# Mutating a minibinder against a Rhodospirillales cell wall hydrolase

Target hydrolase sequence: MKHTAADADTLARTVFGEARGEKREGQTAVAWVIRNRVEMDLGNDGKPDWWGEGIQGVCKKPGQFSCWLKSDRNARIIQAVTIDHPVFRQCLLVADDVLRNAVADPTIGATHYHHHAIKPAWIKGATVTRRIGAHIFSRA

Starting binder, 76 residues: DEEEAEEEDVRALLGVIMEFVREKGVAAFANLSPREVYRVFERFLEGTQASGSMSRRLERRVLRRAVRELLRRRRQ

Predicted starting complex, target first:
């Protein structure tokens, strides 16, 4: 998809905050969920088209990815990390692969995920698509 | 500092809540008790979050503070 260097950087930092402990496929899955949200046309039917606009808007929408809450302990970590960190370098490669279509969507069009130990209230209205690493991916 | 950071998060979340109230209309919320208003936004935000959870105590505290500020403004 079309994107800027700032979009790729924001996506990589979000993946680092959400999935730095996951293997590459798990990081790729989180990045694809964000991309699926950006590309999903929810129209004017009242569904969450307020997820934010573009990659940066989706990543930073208040309450969506807690690593962007300023009071969360990960907020400083994701903003301070540099390319000297090998896991962040992998997140940058993952973000780049996802944004330029170099890797297929492993989540089967997921727009949501949750840690397997959690039962979110929205799961009743969702279709589970895959489990990848610690996360269960869903279309809702 | 930590209190300033939380206040910024509260303001950011309040902004999202006010956007939703404007979309649905203020009248829909005018007669709800504070607890009822909190429940609406707890379920609403859970329905839109990628990770699907308000499981952290911080996130719930931030939501509660944002709802209290919304209700304070409603009384004006």
């Amino acid at each position: 998809m079309k994107h800027t260097a700032a979009d790729a950087d924001t996506l990589a930092r979000t993946v680092f905050g959400e999935a730095r402990g996951e293997k590459r496929e798990g990081q790729t899955a989180v990045a694809w969920v964000i991309r699926n949200r950006v590309e999903m046309d929810l129209g004017n039917d009242g569904k969450p088209d307020w997820w934010g606009e573009g990659i940066q808007g989706v990543c930073k929408k208040p309450g969506q990815f807690s690593c962007w809450l300023k009071s969360d302990r990960n907020a400083r970590i994701i903003q301070a990390v540099t390319i000297d960190h090998p896991v962040f370098r992998q997140c940058l490669l993952v973000a780049d692969d996802v944004l330029r279509n170099a890797v297929a969507d492993p989540t089967i069009g997921a727009t949501h995920y949750h840690h397997h130990a959690i039962k979110p209230a929205w799961i009743k209205g969702a279709t589970v698509t895959r489990r990848i690493g610690a996360h269960i991916f869903s279309r809702a | 500092d930590e209190e300033e950071a939380e206040e910024e998060d509260v303001r950011a979340l309040l902004g999202v809540i006010m956007e939703f109230v404007r979309e649905k209309g203020v009248a829909a919320f005018a007669n709800l008790s504070p607890r009822e208003v909190y429940r609406v936004f707890e379920r609403f935000l859970e329905g839109t979050q990628a990770s699907g959870s308000m499981s952290r105590r911080l996130e719930r505290r931030v939501l509660r503070r944002a709802v209290r500020e919304l209700l304070r403004r409603r009384r004006q």

The target site includes loop residues W50, W51, K61 to F65 and L69 to S71, strand residues T111 to H114, and helical residues E18, R37, S66, A121 and W122. All structures and binding effects here are computed predictions, not laboratory measurements.

Each step mutates the baseline, the best binder so far, and is compared with it.

## Step 1: D9->Q/E59->D

Binder D9, in helix 1, rests against target L69 and K70 and hydrogen-bonds to the K70 and S71 backbone and to S71 itself. E59, in helix 4, grazes target S66 and L69. Does D9->Q/E59->D weaken predicted binding?

Result: Yes, greatly. The complex cannot be modelled reliably. Disrupting D9's hydrogen bonds is a plausible cause, though this pair cannot establish it.

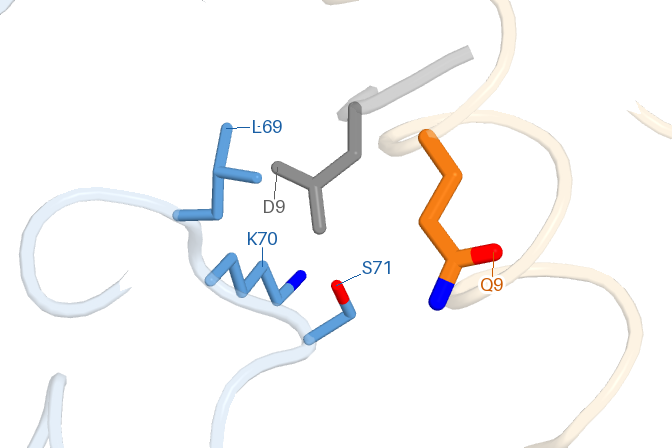
D9->Q beside target L69, K70 and S71, with the old side chain gray, the new one orange and target residues blue. In every panel, a dashed line is a polar contact in that particular model; some don't hold up in repeat predictions, and the text doesn't count them.

## Step 2: F44->Y

Binder F44, in helix 3, lies against target W50. What does F44->Y do to binding?

Result: It impairs predicted binding. Tyrosine still meets W50, but binder E46 loses its backbone hydrogen bond to target W122. The added hydroxyl may suit this nonpolar contact poorly.

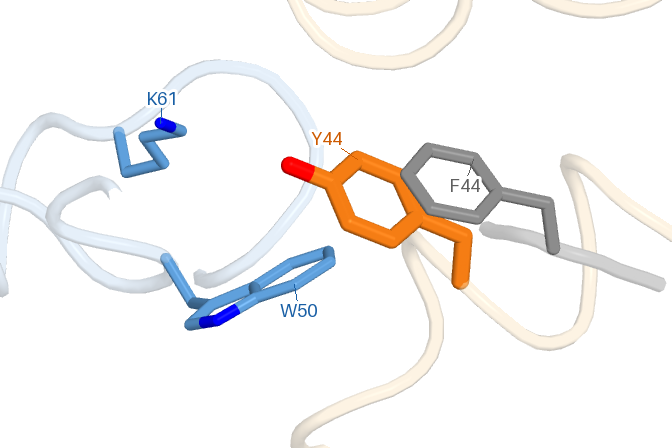
F44->Y with target W50 and K61.

## Step 3: D9->Q

Binder D9, hydrogen-bonded to target K70 and S71, now changes alone. Does D9->Q send predicted binding up, down or leave it flat?

Result: Sharply down, with no dependable binding geometry. This mutation alone could account for step 1. Aspartate's short, charged side chain probably accepts backbone hydrogen bonds in a way that longer, neutral glutamine cannot match.

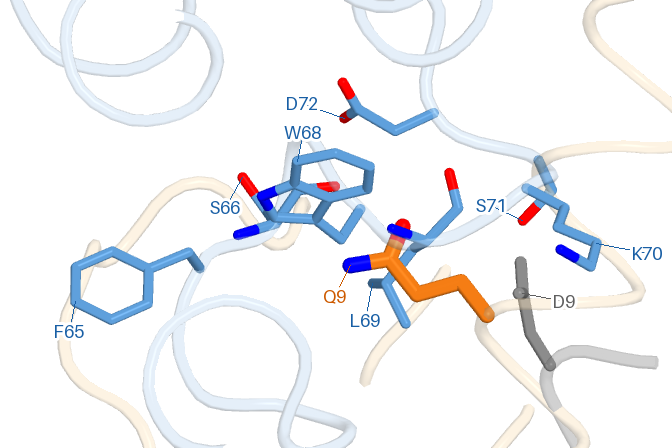
D9->Q overlaid on the earlier pose, with target F65, S66 and W68 to D72.

## Step 4: A5->L/E23->S

In binder helix 1, A5 sits against target K70 and S71, and E23 against W50. Does A5->L/E23->S favour binding or disfavour it?

Result: The prediction strongly disfavours it and leaves the binder's placement uncertain. Leucine may crowd the target loop, or serine may give up useful contact with W50.

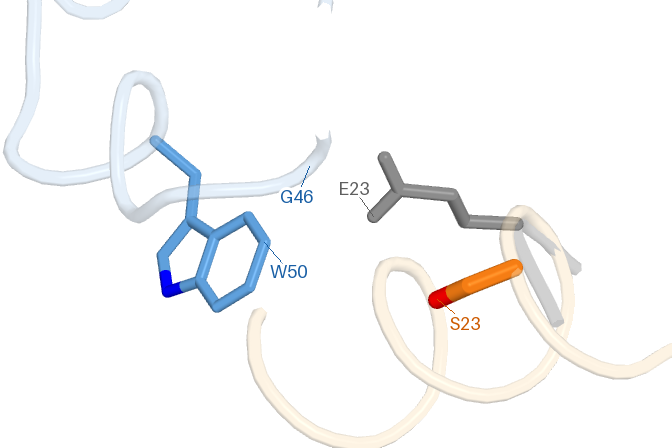
E23->S overlaid on the earlier pose, with target G46 and W50.

## Step 5: L13->Y/E46->I

Binder L13, in helix 1, brushes target P62, while the backbone of E46, in helix 3, hydrogen-bonds to target W122. True or false: L13->Y/E46->I binds less well than the baseline.

Result: True, as modelled. Y13 reaches target P62 and G63, I46 contacts A121 and W122, and binder Q49 gains a backbone hydrogen bond to H112. However, binder T48 loses its hydrogen bond to target Q64, and binder L58 leaves S71 and D72. These exchanges do not clearly explain the decline.

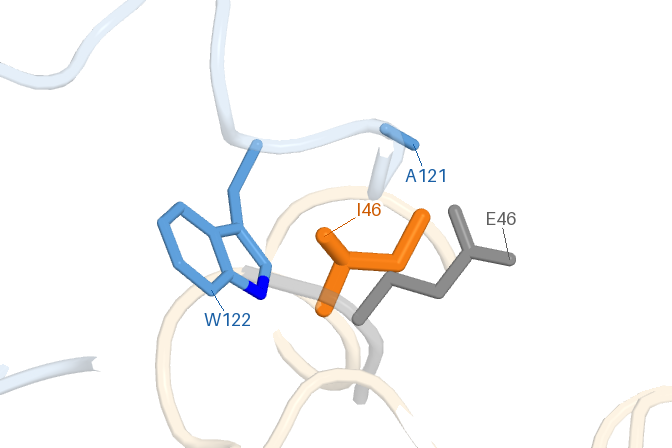
E46->I with target A121 and W122.

## Step 6: A12->G

Binder A12, in helix 1, presses on target P62. Would A12->G give a firmer hold?

Result: Yes, a firmer one is predicted, and this becomes the baseline. Glycine only skims P62, and binder S53 gains a hydrogen bond to target S66. Removing the methyl group may let the binder settle differently. The T48 and L58 contacts lost in step 5 disappear here too, so they seem dispensable.

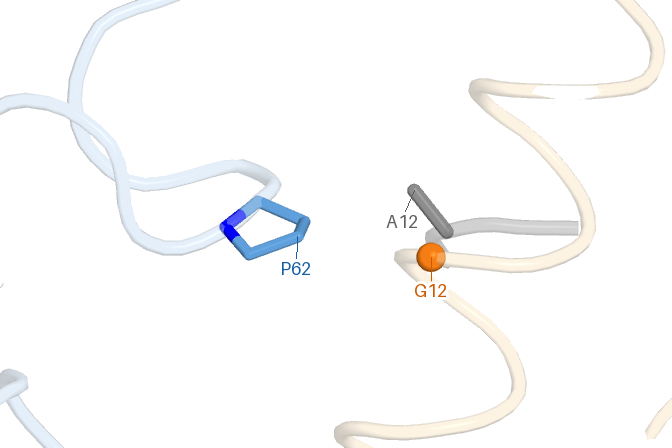
A12->G with target P62.

## Step 7: D9->Q/T48->Y

Binder D9 still bonds to target K70 and S71, and T48, in helix 3, makes a backbone hydrogen bond to target R37. Does D9->Q/T48->Y make a weaker binder?

Result: Yes, far weaker by prediction, with no trustworthy model of the complex. D9->Q does this alone, so little can be learned about tyrosine at 48.

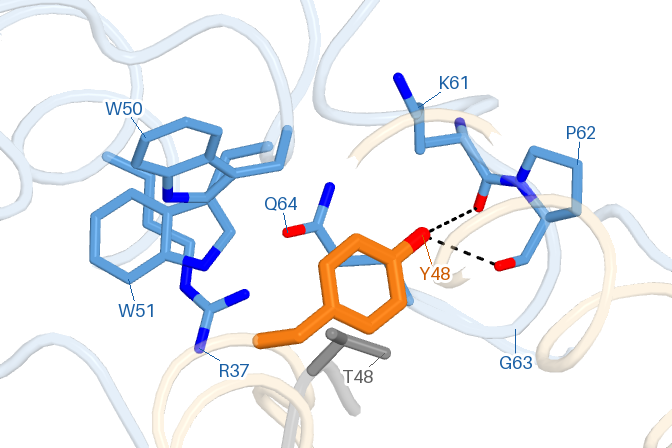
T48->Y with target R37, W50, W51 and K61 to Q64.

## Step 8: D9->H/S53->P

Besides D9's bonds to target K70 and S71, the binder has one from loop residue S53 to target S66. How does D9->H/S53->P affect binding?

Result: It severely impairs predicted binding, and no convincing arrangement emerges. Histidine lacks aspartate's negative charge, and proline lacks serine's hydroxyl while restricting the backbone. Either could be responsible.

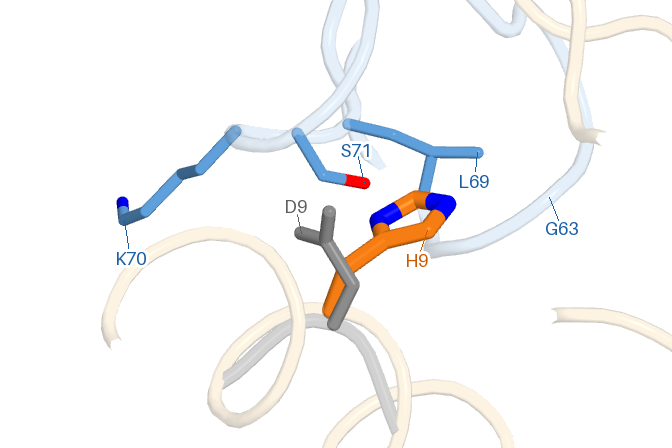
D9->H overlaid on the earlier pose, with target G63, L69, K70 and S71.

## Step 9: K24->R/G47->N

Binder K24, in helix 1, has no lasting target contact. G47, in helix 3, hydrogen-bonds through its backbone to target H112. Up, down or flat: where does K24->R/G47->N take binding?

Result: Up, in the prediction, and both mutations join the baseline. R24 still makes no consistent contact, N47 keeps the H112 bond, and binder T48 now leans on target Q64. Replacing flexible glycine might steady this segment, but neither mutation is tested alone.

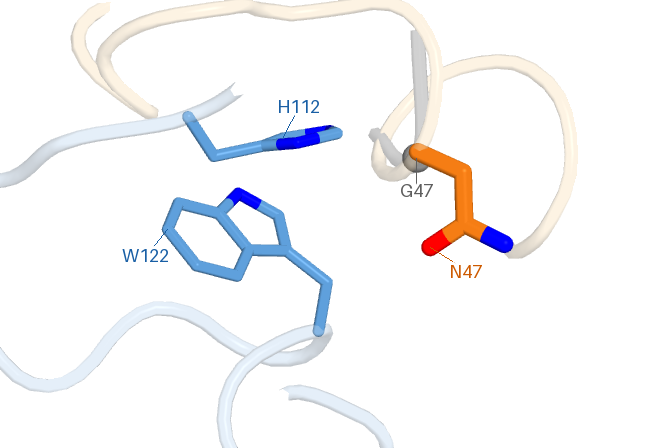
G47->N with target H112 and W122.

## Step 10: E6->D

Binder E6, in helix 1, makes only glancing contact with target S71. Does E6->D help binding or hinder it?

Result: It hinders predicted binding. Aspartate keeps the charge and the faint S71 contact, so the contacts offer no explanation.

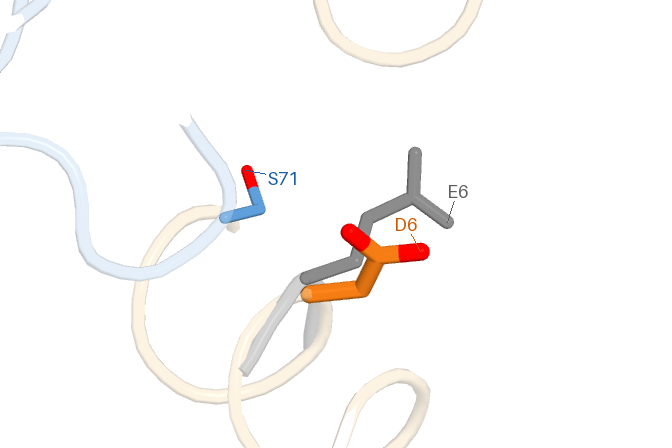
E6->D with target S71.

## Step 11: E19->K

Binder E19, in helix 1, lies against target W50 and forms a salt bridge with target K61. True or false: E19->K binds less well than the baseline.

Result: True, according to the model. Lysine only brushes target D49 and W50, and the salt bridge is gone. Placing a positive charge near K61 probably turns attraction into repulsion.

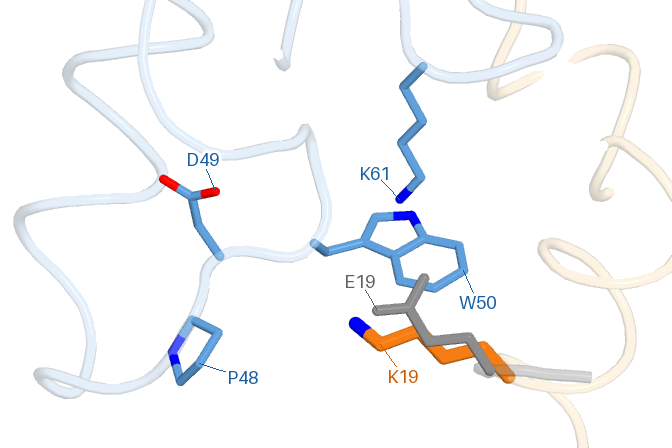
E19->K with target P48, D49, W50 and K61.

## Step 12: Q49->Y

Binder loop residue Q49 lightly touches target R37, G63, Q64, H112 and W122. Would Q49->Y hold the target more firmly?

Result: No, less firmly, as computed. Tyrosine contacts target G63 and Q64 and makes a backbone-to-backbone hydrogen bond with G63. Yet binder S53 loses its bond to S66, and binder M54 loses contact with G63, suggesting that the ring displaces the rest of the loop.

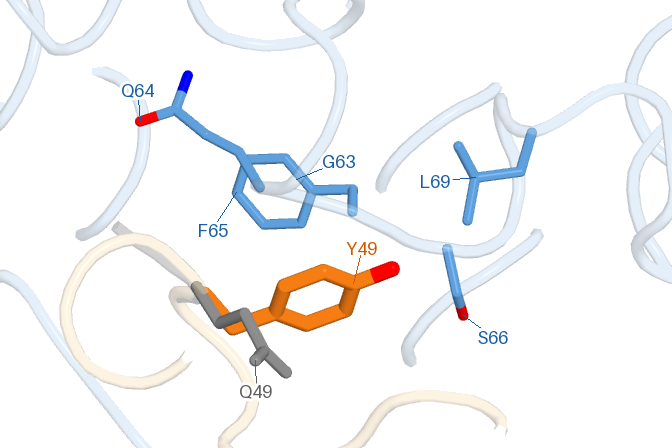
Q49->Y with target G63 to S66 and L69.

## Step 13: E46->R/Q49->F

Binder E46 now just grazes target A121 and W122, and Q49 has its light contacts around G63 and Q64. Does E46->R/Q49->F weaken binding?

Result: Yes, the predicted loss is large. R46 skims W122, while F49 contacts and backbone-bonds to target G63. The S53 and M54 contacts vanish again, as does T48's with target Q64. A ring at 49 seems to disturb the loop, though arginine may contribute.

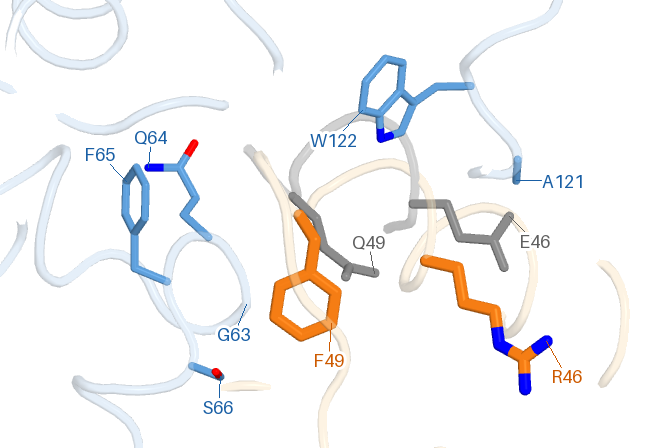
E46->R/Q49->F with target G63 to S66, A121 and W122.

## Step 14: E6->Y

Binder E6 sits at the fringe of target S71. What does E6->Y do to binding?

Result: It reduces predicted binding, although tyrosine makes fuller contact with S71 and binder E46 settles against target A121. Both aspartate and tyrosine favour helices less than glutamate does, which might matter more than contact here.

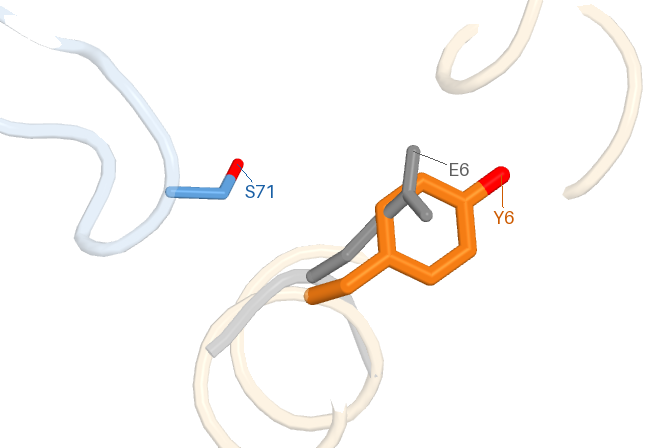
E6->Y with target S71.

## Step 15: A5->L/E6->V

Binder A5 nestles against target K70 and S71, and E6 brushes S71. With A5->L/E6->V, is binding up, down or flat?

Result: Far down in the prediction, with no reliable placement of the binder. Both variants containing A5->L behave this way, hinting at crowding, but it is never isolated and other changes at 6 also hurt.

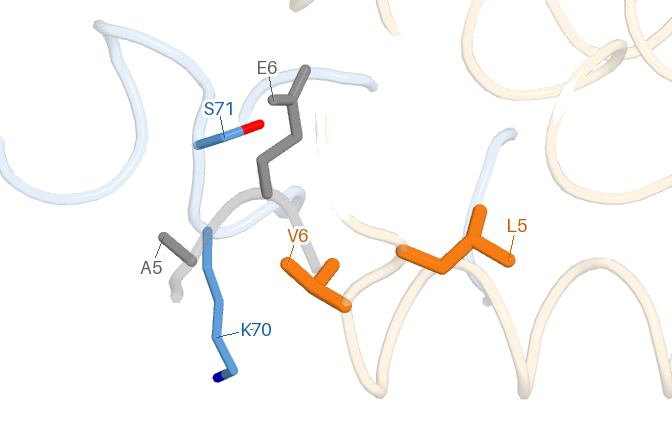
A5->L/E6->V overlaid on the earlier pose, with target K70 and S71.

## Step 16: F44->Q/E46->D

Binder F44 rests on target W50, and E46 lightly touches A121 and W122. Does F44->Q/E46->D favour binding or disfavour it?

Result: The model disfavours it. Q44 has no stable target contact, while D46 meets target A121 and binder Q49 gains a backbone hydrogen bond to W122. Losing the nonpolar ring beside W50 may outweigh those gains, though the two effects are not separated.

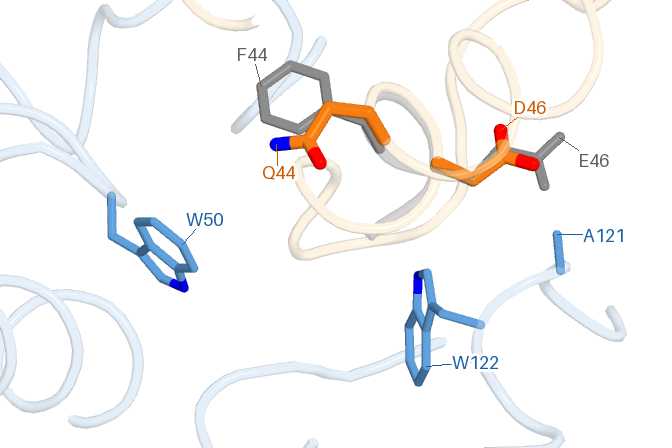
F44->Q/E46->D with target W50, A121 and W122.

## Step 17: T48->M/E59->Q

Binder T48 backbone-bonds to target R37 and leans on Q64, while E59 has no persistent target contact. True or false: T48->M/E59->Q binds less well than the baseline.

Result: False; it is predicted to bind better, and both mutations are kept. M48 retains the R37 bond and lies across target K61, G63 and Q64, while Q59 makes no regular contact. Methionine's long, flexible side chain plausibly fits this loop, but a contribution from Q59 cannot be excluded.

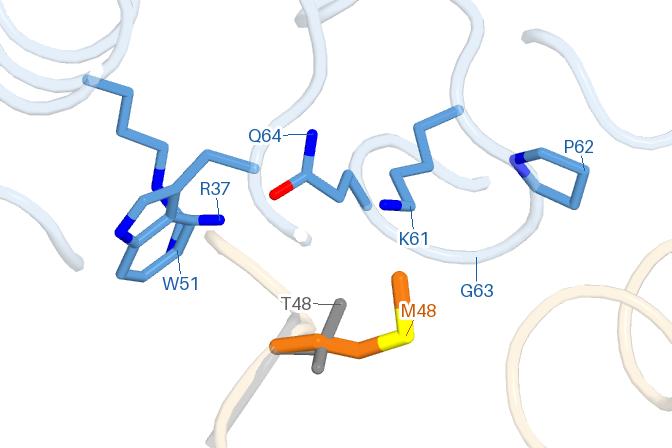
T48->M with target R37, W51 and K61 to Q64.

## The final design

The best design carries A12->G/K24->R/G47->N/T48->M/E59->Q. It is predicted to bind far better than the starting binder, and its interface is modelled with confidence.

Final sequence: DEEEAEEEDVRGLLGVIMEFVRERGVAAFANLSPREVYRVFERFLENMQASGSMSRRLQRRVLRRAVRELLRRRRQ

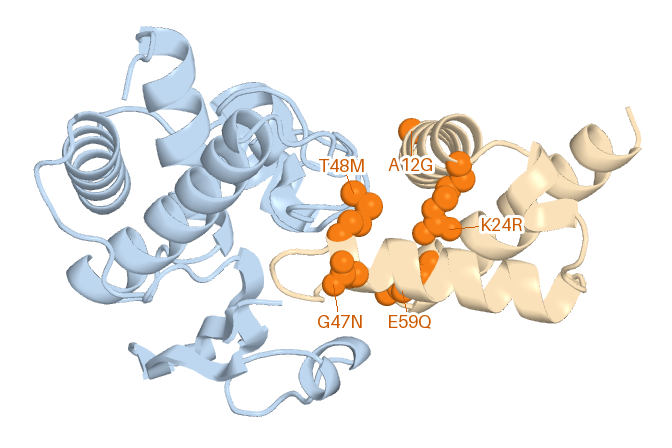
The whole final complex, with the target pale blue, the binder pale orange and side chains that differ from the start as orange spheres.

## What does this target want from a binder?

In binder helix 1, the predictions favour aspartate at 9 to hydrogen-bond with target K70 and S71, and glutamate at 19 to pair with K61. They also favour glycine at 12 near target P62, glutamate at 6 and, less certainly, a small residue at 5.

Nonpolar side chains supply the packing: binder L13 and V16 meet target P62, F20 and F44 meet W50, and M48, introduced alongside Q59, spans K61, G63 and Q64. Binder positions 47, 48 and 50 make backbone hydrogen bonds to target H112, R37, Q64 and Y113, while the S53 hydroxyl suits S66.

The predictions argue against replacing D9, reversing the charge at 19, making 44 more polar, or putting an aromatic ring at 49, where new contacts come at the expense of neighbouring ones.